# Substitutions in a minibinder against a putative pre-16S rRNA nuclease

The target is a putative pre-16S rRNA nuclease from Pseudoclavibacter.

Target sequence: MTGGVLLGIDVGRARIGVAGCDAGRLLAFPIETVHRDAGDGWRGRIVQLAEEYRAVAVVCGLPINLRGEHTPSTDDAIAVGQIIAARTGLPVRMLDERLTTNVAARQLRPSGRRRGRQRQVIDQQAAVAILQQALEIAGRTGELPGEPVAPAVEGGMATAPHSQEEQA

Starting binder sequence: NKEKREALLLLMRFTKRQYRRAQGGEPKIRKMSKQMMKDFIEYVADEIDDDEEINELVEEMKKLLKQ

This is the structural model for those sequences.
Amino acid sequence: MTGGVLLGIDVGRARIGVAGCDAGRLLAFPIETVHRDAGDGWRGRIVQLAEEYRAVAVVCGLPINLRGEHTPSTDDAIAVGQIIAARTGLPVRMLDERLTTNVAARQLRPSGRRRGRQRQVIDQQAAVAILQQALEIAGRTGELPGEPVAPAVEGGMATAPHSQEEQA
Amino acid sequence: NKEKREALLLLMRFTKRQYRRAQGGEPKIRKMSKQMMKDFIEYVADEIDDDEEINELVEEMKKLLKQ
């Protein structure tokens, strides 16, 4: 299995939890909670994190309900995954979140008087749980799990050749 | 309530496992895992009181932080 760092993404309404893994793909760890403000700031922050950690792929949670049905949260997470694929150029896979740990994290999300740090810890743990499950599945099967998503279509010109320093 | 307790126990066991595994890793990973464990213990203390199993796990997690 080719090595390289993966990002794990937990999409919430107001916040996105981000996790990463070690180069050996054995252990997921928390990175950051990214706030979904009104602008494009979160998109740029995800790109920065992917570059900083030299990520080669992204695993994004797919929050379908326990009956396997899509909800507005499901549609939102898919849309976020497609945007990340477009902005980073990385493969993105949507991993079913019906695992016990992910369900537990969602049930514990604070609804009220939590301080920001305590609220963020649950978001980060959800992202870690998603990524850790992906690492364990990949360790058994040799392949990253989840359904691939196509990059979101953005307005603009046809893809131009990108420059690479080593090809000068 | 009962569902919330089960959810908390599952997440506590997961967090403890991840923390132990992180101790063999790089310094940055160790620091991040330690901070997440500290924050999570504070979250748990605010969330549930008077539960013997949860309190026992909290004490185990606190002992791990001191190693």

All structures and binding outcomes are predictions from modeled complexes, not measurements.

## 1. R17P/Q18F/R21V

If R17P/Q18F/R21V is adopted, predicted binding falls far below that of the starting design, which remains the running best. In the binder's first helix, Arg17 and Arg21 originally form salt bridges with target Glu136, while Gln18 hydrogen-bonds to target Gln132 and the Ala28 backbone. The variant cannot be placed reliably. Its new side chains cannot make these bonds, and proline may also distort the helix.

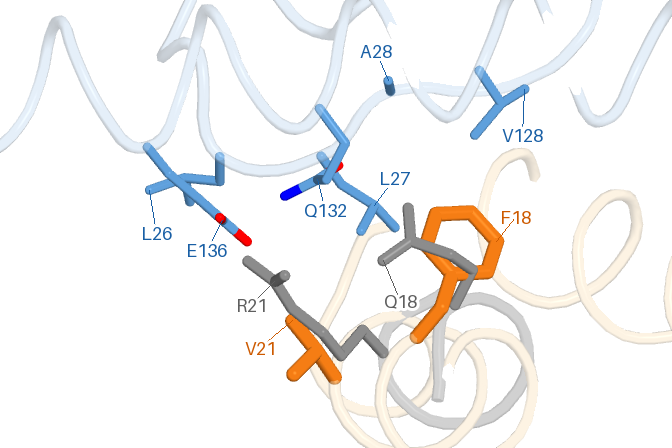
Q18F/R21V near target Leu26, Ala28, Gln132 and Glu136, with old side chains gray, new ones orange and target residues blue. Only one of the repeated predictions is pictured each time, with dashes for its possible hydrogen bonds; some don't hold up in repeat predictions, and the text doesn't count them.

## 2. A7M/I29L/M32L

When A7M/I29L/M32L is introduced, predicted binding is greatly weakened. Binder Met7 keeps alanine's contacts with target Ala104, Gln107 and Leu108. Binder positions 29 and 32 still meet target Phe29, although the latter loses Ile31. Elsewhere, binder Arg21 loses its hydrogen bond to the target Leu26 backbone, and binder Phe40 leaves target Ile122. Extra bulk at position 7 may disturb the fit, but its effect is not isolated.

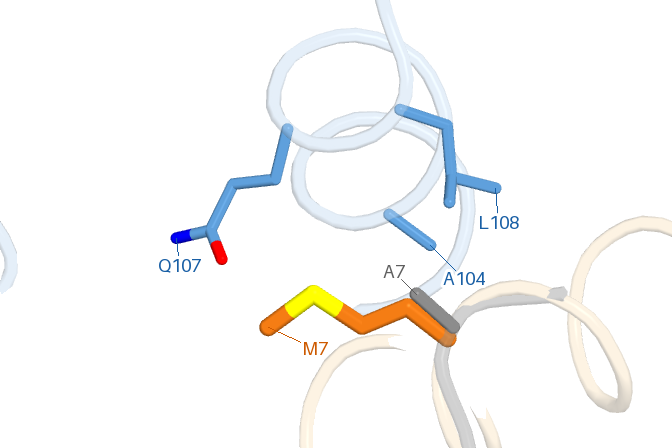
A7M beside target Ala104, Gln107 and Leu108.

## 3. R17S/A22Q/F40W

The R17S/A22Q/F40W variant is set against the running best, and its predicted binding is far inferior. No dependable complex emerges. Binder Phe40, in the second helix, originally rests against target Ile122 and Gln125, where tryptophan may be too large. Serine cannot preserve the salt bridge from binder Arg17, and glutamine enlarges binder Ala22, which only grazes target Leu27.

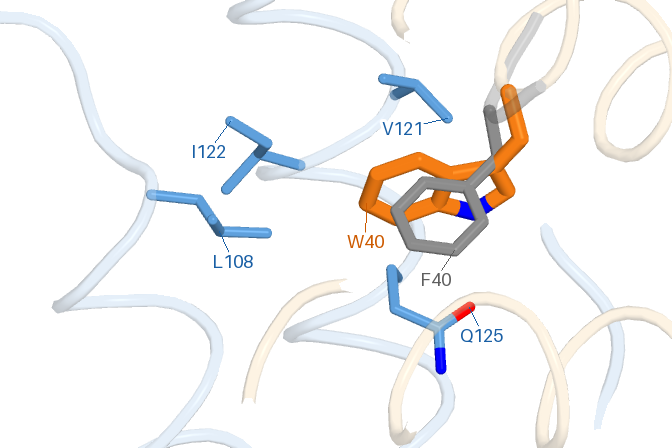
F40W among target Leu108, Val121, Ile122 and Gln125.

## 4. E3M/F14I

Variant E3M/F14I shows a large loss in predicted affinity. Binder Phe14 spans target Thr101, Val128, Ala129 and Gln132, whereas isoleucine reaches only Thr101. Binder position 3 stays at the fringe of target Gln107 with either side chain. The likelier cause is therefore that a short, branched residue cannot cover the surface occupied by the ring.

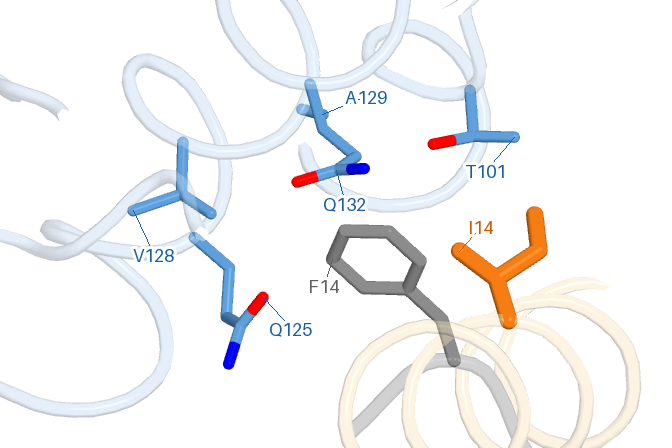
F14I with target Thr101, Val128, Ala129 and Gln132.

## 5. A7Y/Y43D

As a variant of the running best, A7Y/Y43D is predicted to be a much weaker binder. Binder Tyr43 originally lies against target Arg114, Val121 and Ile122. Aspartate instead forms a salt bridge with target Arg117, while binder Tyr7 extends to target Arg109 and Pro110. The binder shifts, and its Lys4, Leu8 and Leu11 all leave target Leu108. This disruption of nonpolar packing plausibly outweighs the new contacts.

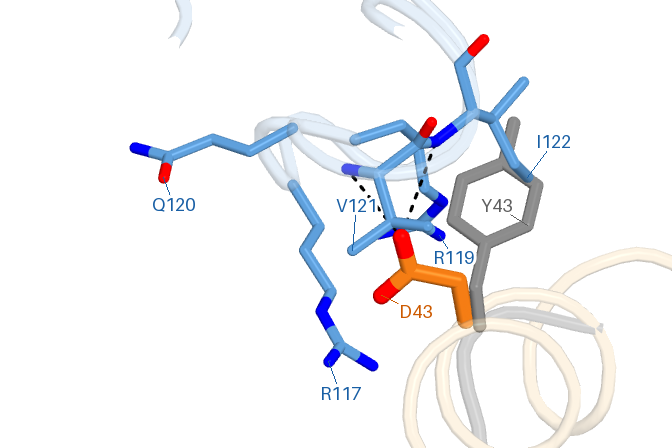
Y43D near target Arg117, Val121 and Ile122, with the old binder superimposed on the new pose.

## 6. Q18R/Q35M

The Q18R/Q35M variant is expected to associate with the target far less readily than the running best. Binder Arg18 trades glutamine's hydrogen bonds to target Ala28 and Gln132 for one to Gln125, which loses its bond to binder Thr15. Binder position 35 contributes little contact before or after. Glutamine, which both donates and accepts hydrogen bonds, probably fits position 18 better than the longer arginine.

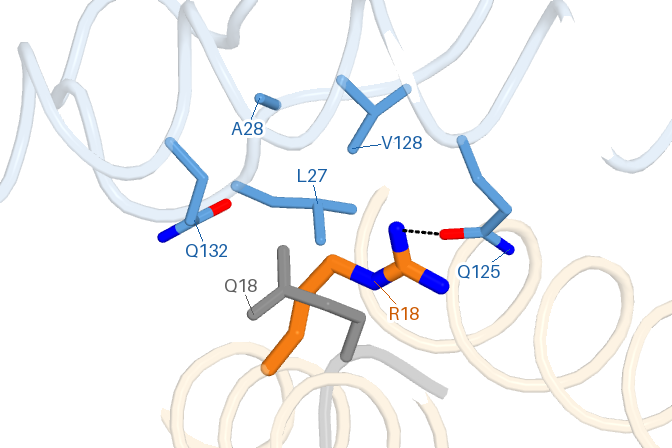
Q18R with target Leu27, Ala28, Gln125 and Gln132.

## 7. A7G/D46E

If A7G/D46E goes ahead, the running best is roughly matched in predicted binding, so the pair is not retained. Binder Gly7 gives up most of alanine's packing. Binder Glu46 keeps aspartate's hydrogen bond to target Gln118 and adds a salt bridge to Arg115, while binder Asp39 loses its bridge to target Arg117. These changes may offset one another.

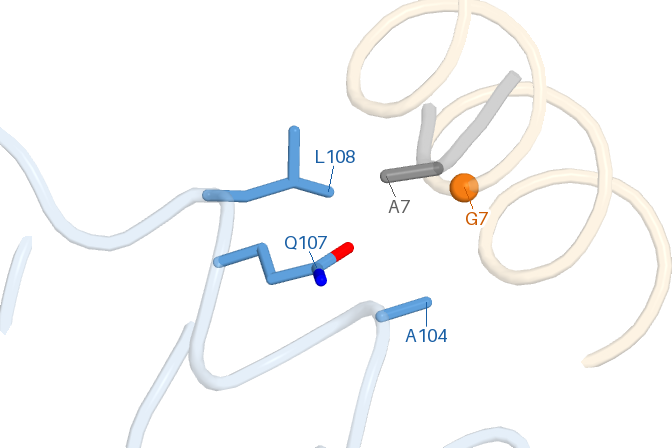
A7G beside target Ala104, Gln107 and Leu108.

## 8. L10I/M36L/I41A

When L10I/M36L/I41A is introduced, predicted binding improves, and the variant becomes the running best. Binder Ile10 retains target Thr100 and adds Ala104, which binder Leu11 now also contacts. Binder Leu36 meets target Pro30 and Gln125 just as methionine does, and binder position 41 has no persistent target contact in either form. Better packing around Ala104 or a less flexible residue at position 36 could help, although some neighboring contacts are lost and no substitution can be credited alone.

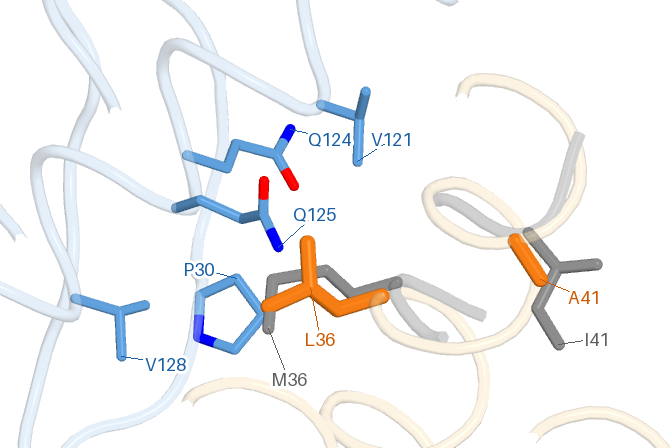
M36L/I41A with target Pro30, Val121 and Gln125.

## 9. R21K/M32L

Set against the new running best, R21K/M32L is about equal in predicted binding and is not kept. Binder Lys21 still touches target Leu27 but lacks arginine's bonds to Leu26 and Glu136, and binder Arg17 also loses its salt bridge. Binder Leu32 keeps target Phe29 but loses Pro30, while binder Lys28 gains target Tyr53. The Glu136 salt bridges thus appear dispensable here, perhaps because water competes for these charges.

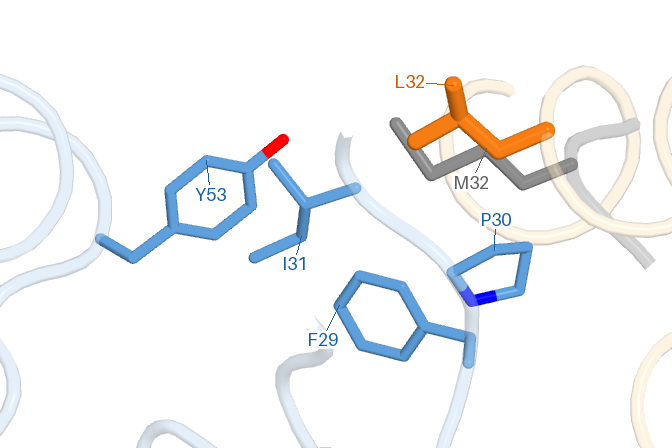
M32L near target Phe29, Pro30, Ile31 and Tyr53.

## 10. L11E/I29R

Variant L11E/I29R gives a large drop in computed affinity, with no reliable binding arrangement. Binder Leu11 normally sits against target Ala104, Ala105 and Leu108, and binder Ile29 against target Asp22 and Phe29. Both substitutions bring charge into mostly nonpolar surroundings, where shedding water is probably costly.

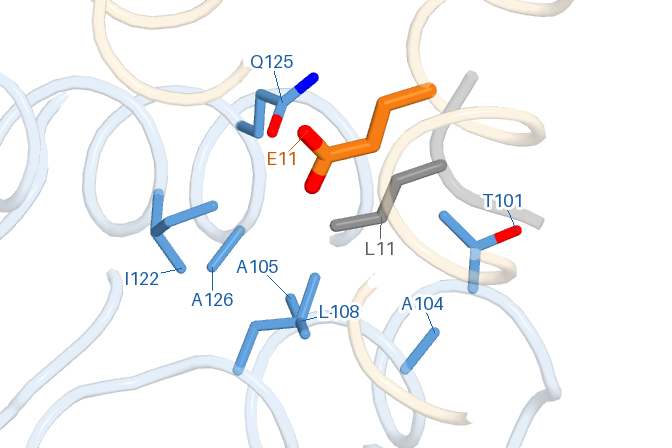
L11E near target Ala104, Ala105 and Leu108, with the variant superimposed on the earlier pose.

## 11. G25F/K28F

As a variant of the running best, G25F/K28F is a stronger predicted binder, and both substitutions are carried forward. Neither original residue contacts the target consistently. Phe25, in the binder's loop, now covers target Asp22, Leu26 and Leu27, and Phe28, early in its second helix, meets target Phe29 and Tyr53. Binder Met32 also gains target Ile31. The rings probably help by extending the interface over a largely hydrophobic patch.

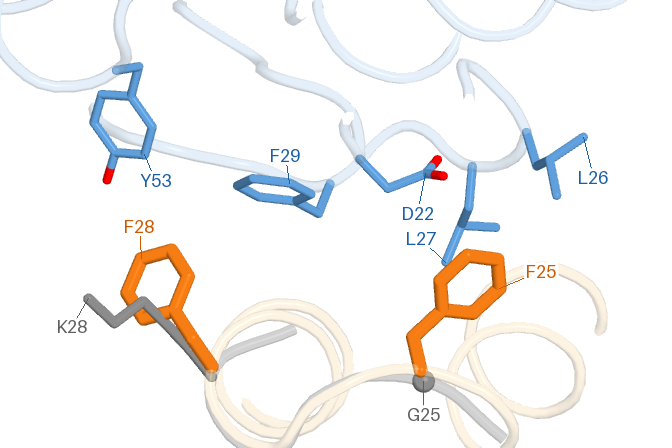
G25F/K28F with target Asp22, Leu26, Leu27, Phe29 and Tyr53.

## 12. Q18Y/L36M/F40P

The Q18Y/L36M/F40P variant is predicted to associate much less readily than the running best. Its position on the target is uncertain. Proline removes the binder ring that contacts target Val121, Ile122 and Gln125 and may kink the second helix. Tyrosine is unlikely to reproduce the hydrogen bonds of binder Gln18. Binder Met36 merely restores the starting residue, making it a less likely cause.

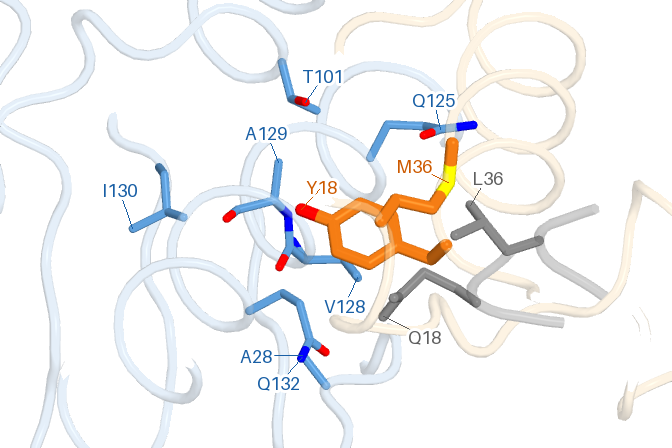
Q18Y/L36M near target Ala28, Gln125 and Gln132, with the variant overlaid on the earlier pose.

## 13. L11H/F14E/R17N

If L11H/F14E/R17N is made, the running best remains by far the better predicted binder. The variant yields no trustworthy complex. Binder Leu11 and Phe14 normally cover nonpolar target residues, including Leu108 and Val128. Making both positions polar probably costs more than removing the salt bridge of binder Arg17, whose loss is tolerated in trial 9.

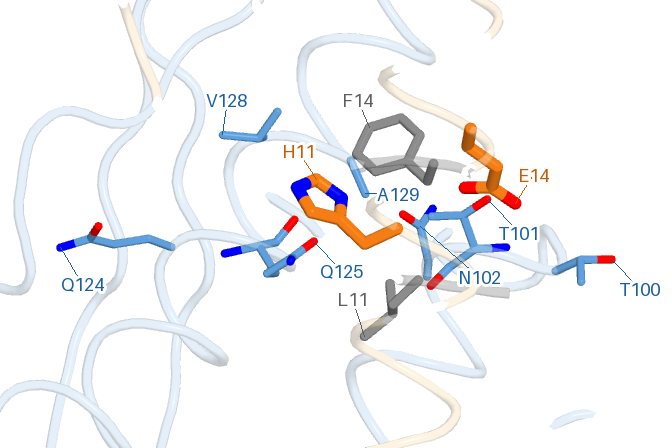
L11H/F14E near target Thr101, Gln125 and Val128, with the variant overlaid on the earlier pose.

## 14. I10S/L11Y

When I10S/L11Y is introduced, predicted binding is essentially unchanged, and the running best stands. Binder Ser10 loses isoleucine's packing against target Thr100 and Ala104. Binder Tyr11 preserves contact with target Ala105 and Leu108, adds Thr101 and Gln125, and hydrogen-bonds to Asn102. Position 11 apparently accepts a large, uncharged ring, whose added contacts may compensate for the serine.

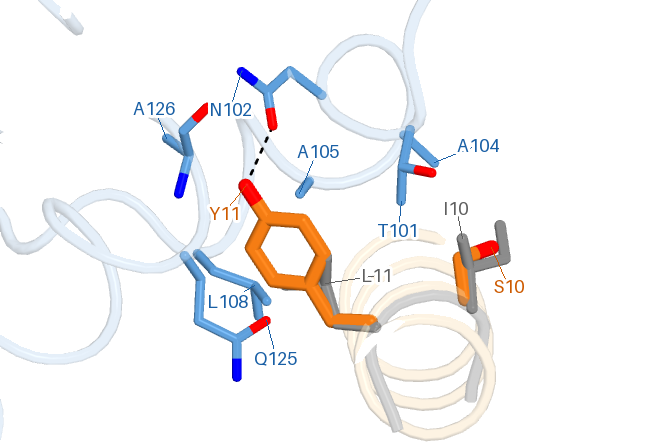
I10S/L11Y with target Thr101, Asn102, Ala105 and Leu108.

## 15. F14W/F28L/M32Y

Compared with the running best, F14W/F28L/M32Y is inferior in predicted binding. Binder Trp14 loses target Gln132, and binder Gln18 loses its bond to the target Ala28 backbone. Binder Leu28 no longer reaches target Phe29 or Tyr53. Binder Tyr32 hydrogen-bonds to that tyrosine but leaves target Ile31. Crowding at position 14 and reduced coverage at position 28 are both plausible causes.

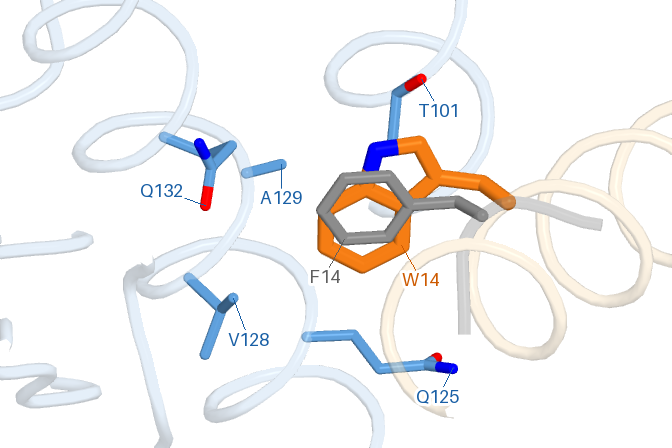
F14W with target Thr101, Val128, Ala129 and Gln132.

## 16. K4R/Y43L

Variant K4R/Y43L shows little change in predicted affinity and is not retained. Binder Arg4 hydrogen-bonds to the target Gln107 backbone, whereas lysine only brushes Leu108. Binder Leu43 keeps target Ile122 and exchanges Val121 for Gln118, while binder Leu36 picks up Val121. An aliphatic side chain thus seems adequate at position 43.

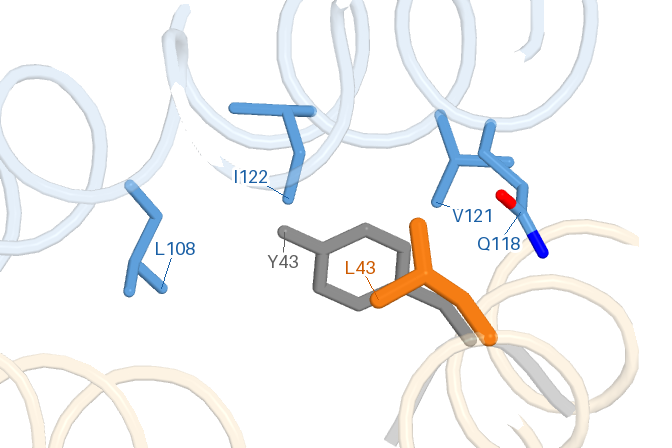
Y43L near target Gln118, Val121 and Ile122.

## 17. M32A/Y43L/D46E

As a variant of the running best, M32A/Y43L/D46E is predicted to bind about equally well and is not adopted. Binder Ala32 keeps target Pro30 but loses Phe29 and Ile31, and binder Phe28 loses target Tyr53. Binder Leu43 packs as in trial 16, and Glu46 maintains the hydrogen bond to target Gln118. The contacts do not clearly explain why the lost packing costs so little.

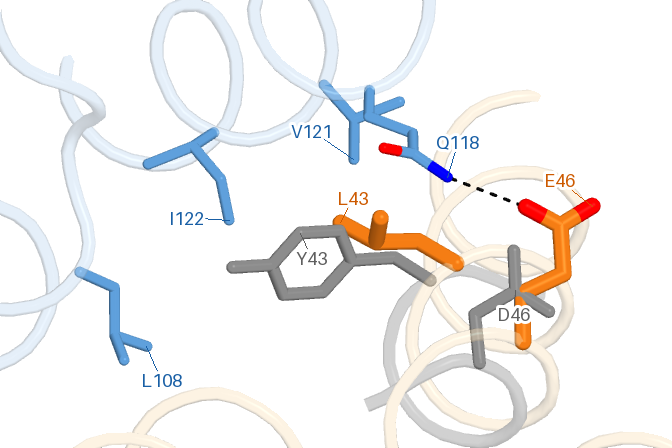
Y43L/D46E with target Leu108, Gln118, Val121 and Ile122.

## Final design and interface preferences

The overall best design, from trial 11, combines L10I/M36L/I41A with G25F/K28F and is predicted to bind far better than the starting design.

Final binder sequence: NKEKREALLILMRFTKRQYRRAQGFEPFIRKMSKQLMKDFAEYVADEIDDDEEINELVEEMKKLLKQ

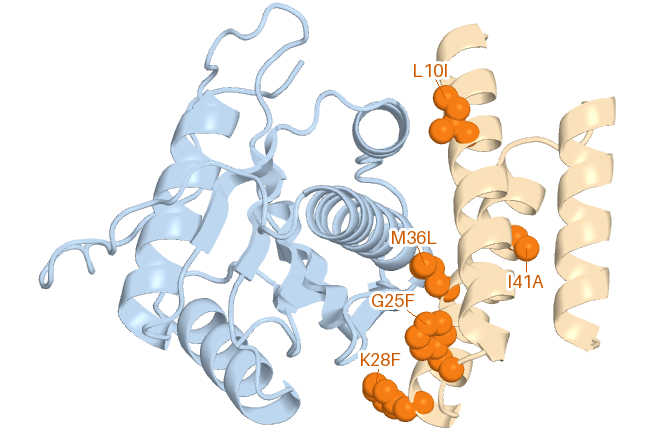
The final complex, with the target pale blue, the binder pale orange and side chains that differ from the start as orange spheres.

The predictions favor a hydrophobic first-helix face with a well-placed polar residue. Binder position 11 suits leucine, or possibly tyrosine, against target Ala105 and Leu108, and position 14 suits phenylalanine against target Val128 and Ala129. Binder Gln18 links target Ala28 and Gln132, and every variant replacing it fares far worse, though always alongside other substitutions.

On the second helix, the predictions favor binder Leu36 and Phe40 around target Gln125, and tyrosine or leucine at binder position 43 against target Ile122. Gains accompany the set containing binder Ile10 and Leu36, and the paired phenylalanines at positions 25 and 28, which cover target Leu26, Leu27 and Phe29. Binder positions 4, 32 and 46 appear more permissive, and salt bridges to target Glu136 seem secondary.

As inferred from combined substitutions, the predictions favor avoiding proline within the binder's helices, bulk at position 7, charge at positions 11, 14, 29 and 43, and tryptophan in place of Phe14 or Phe40.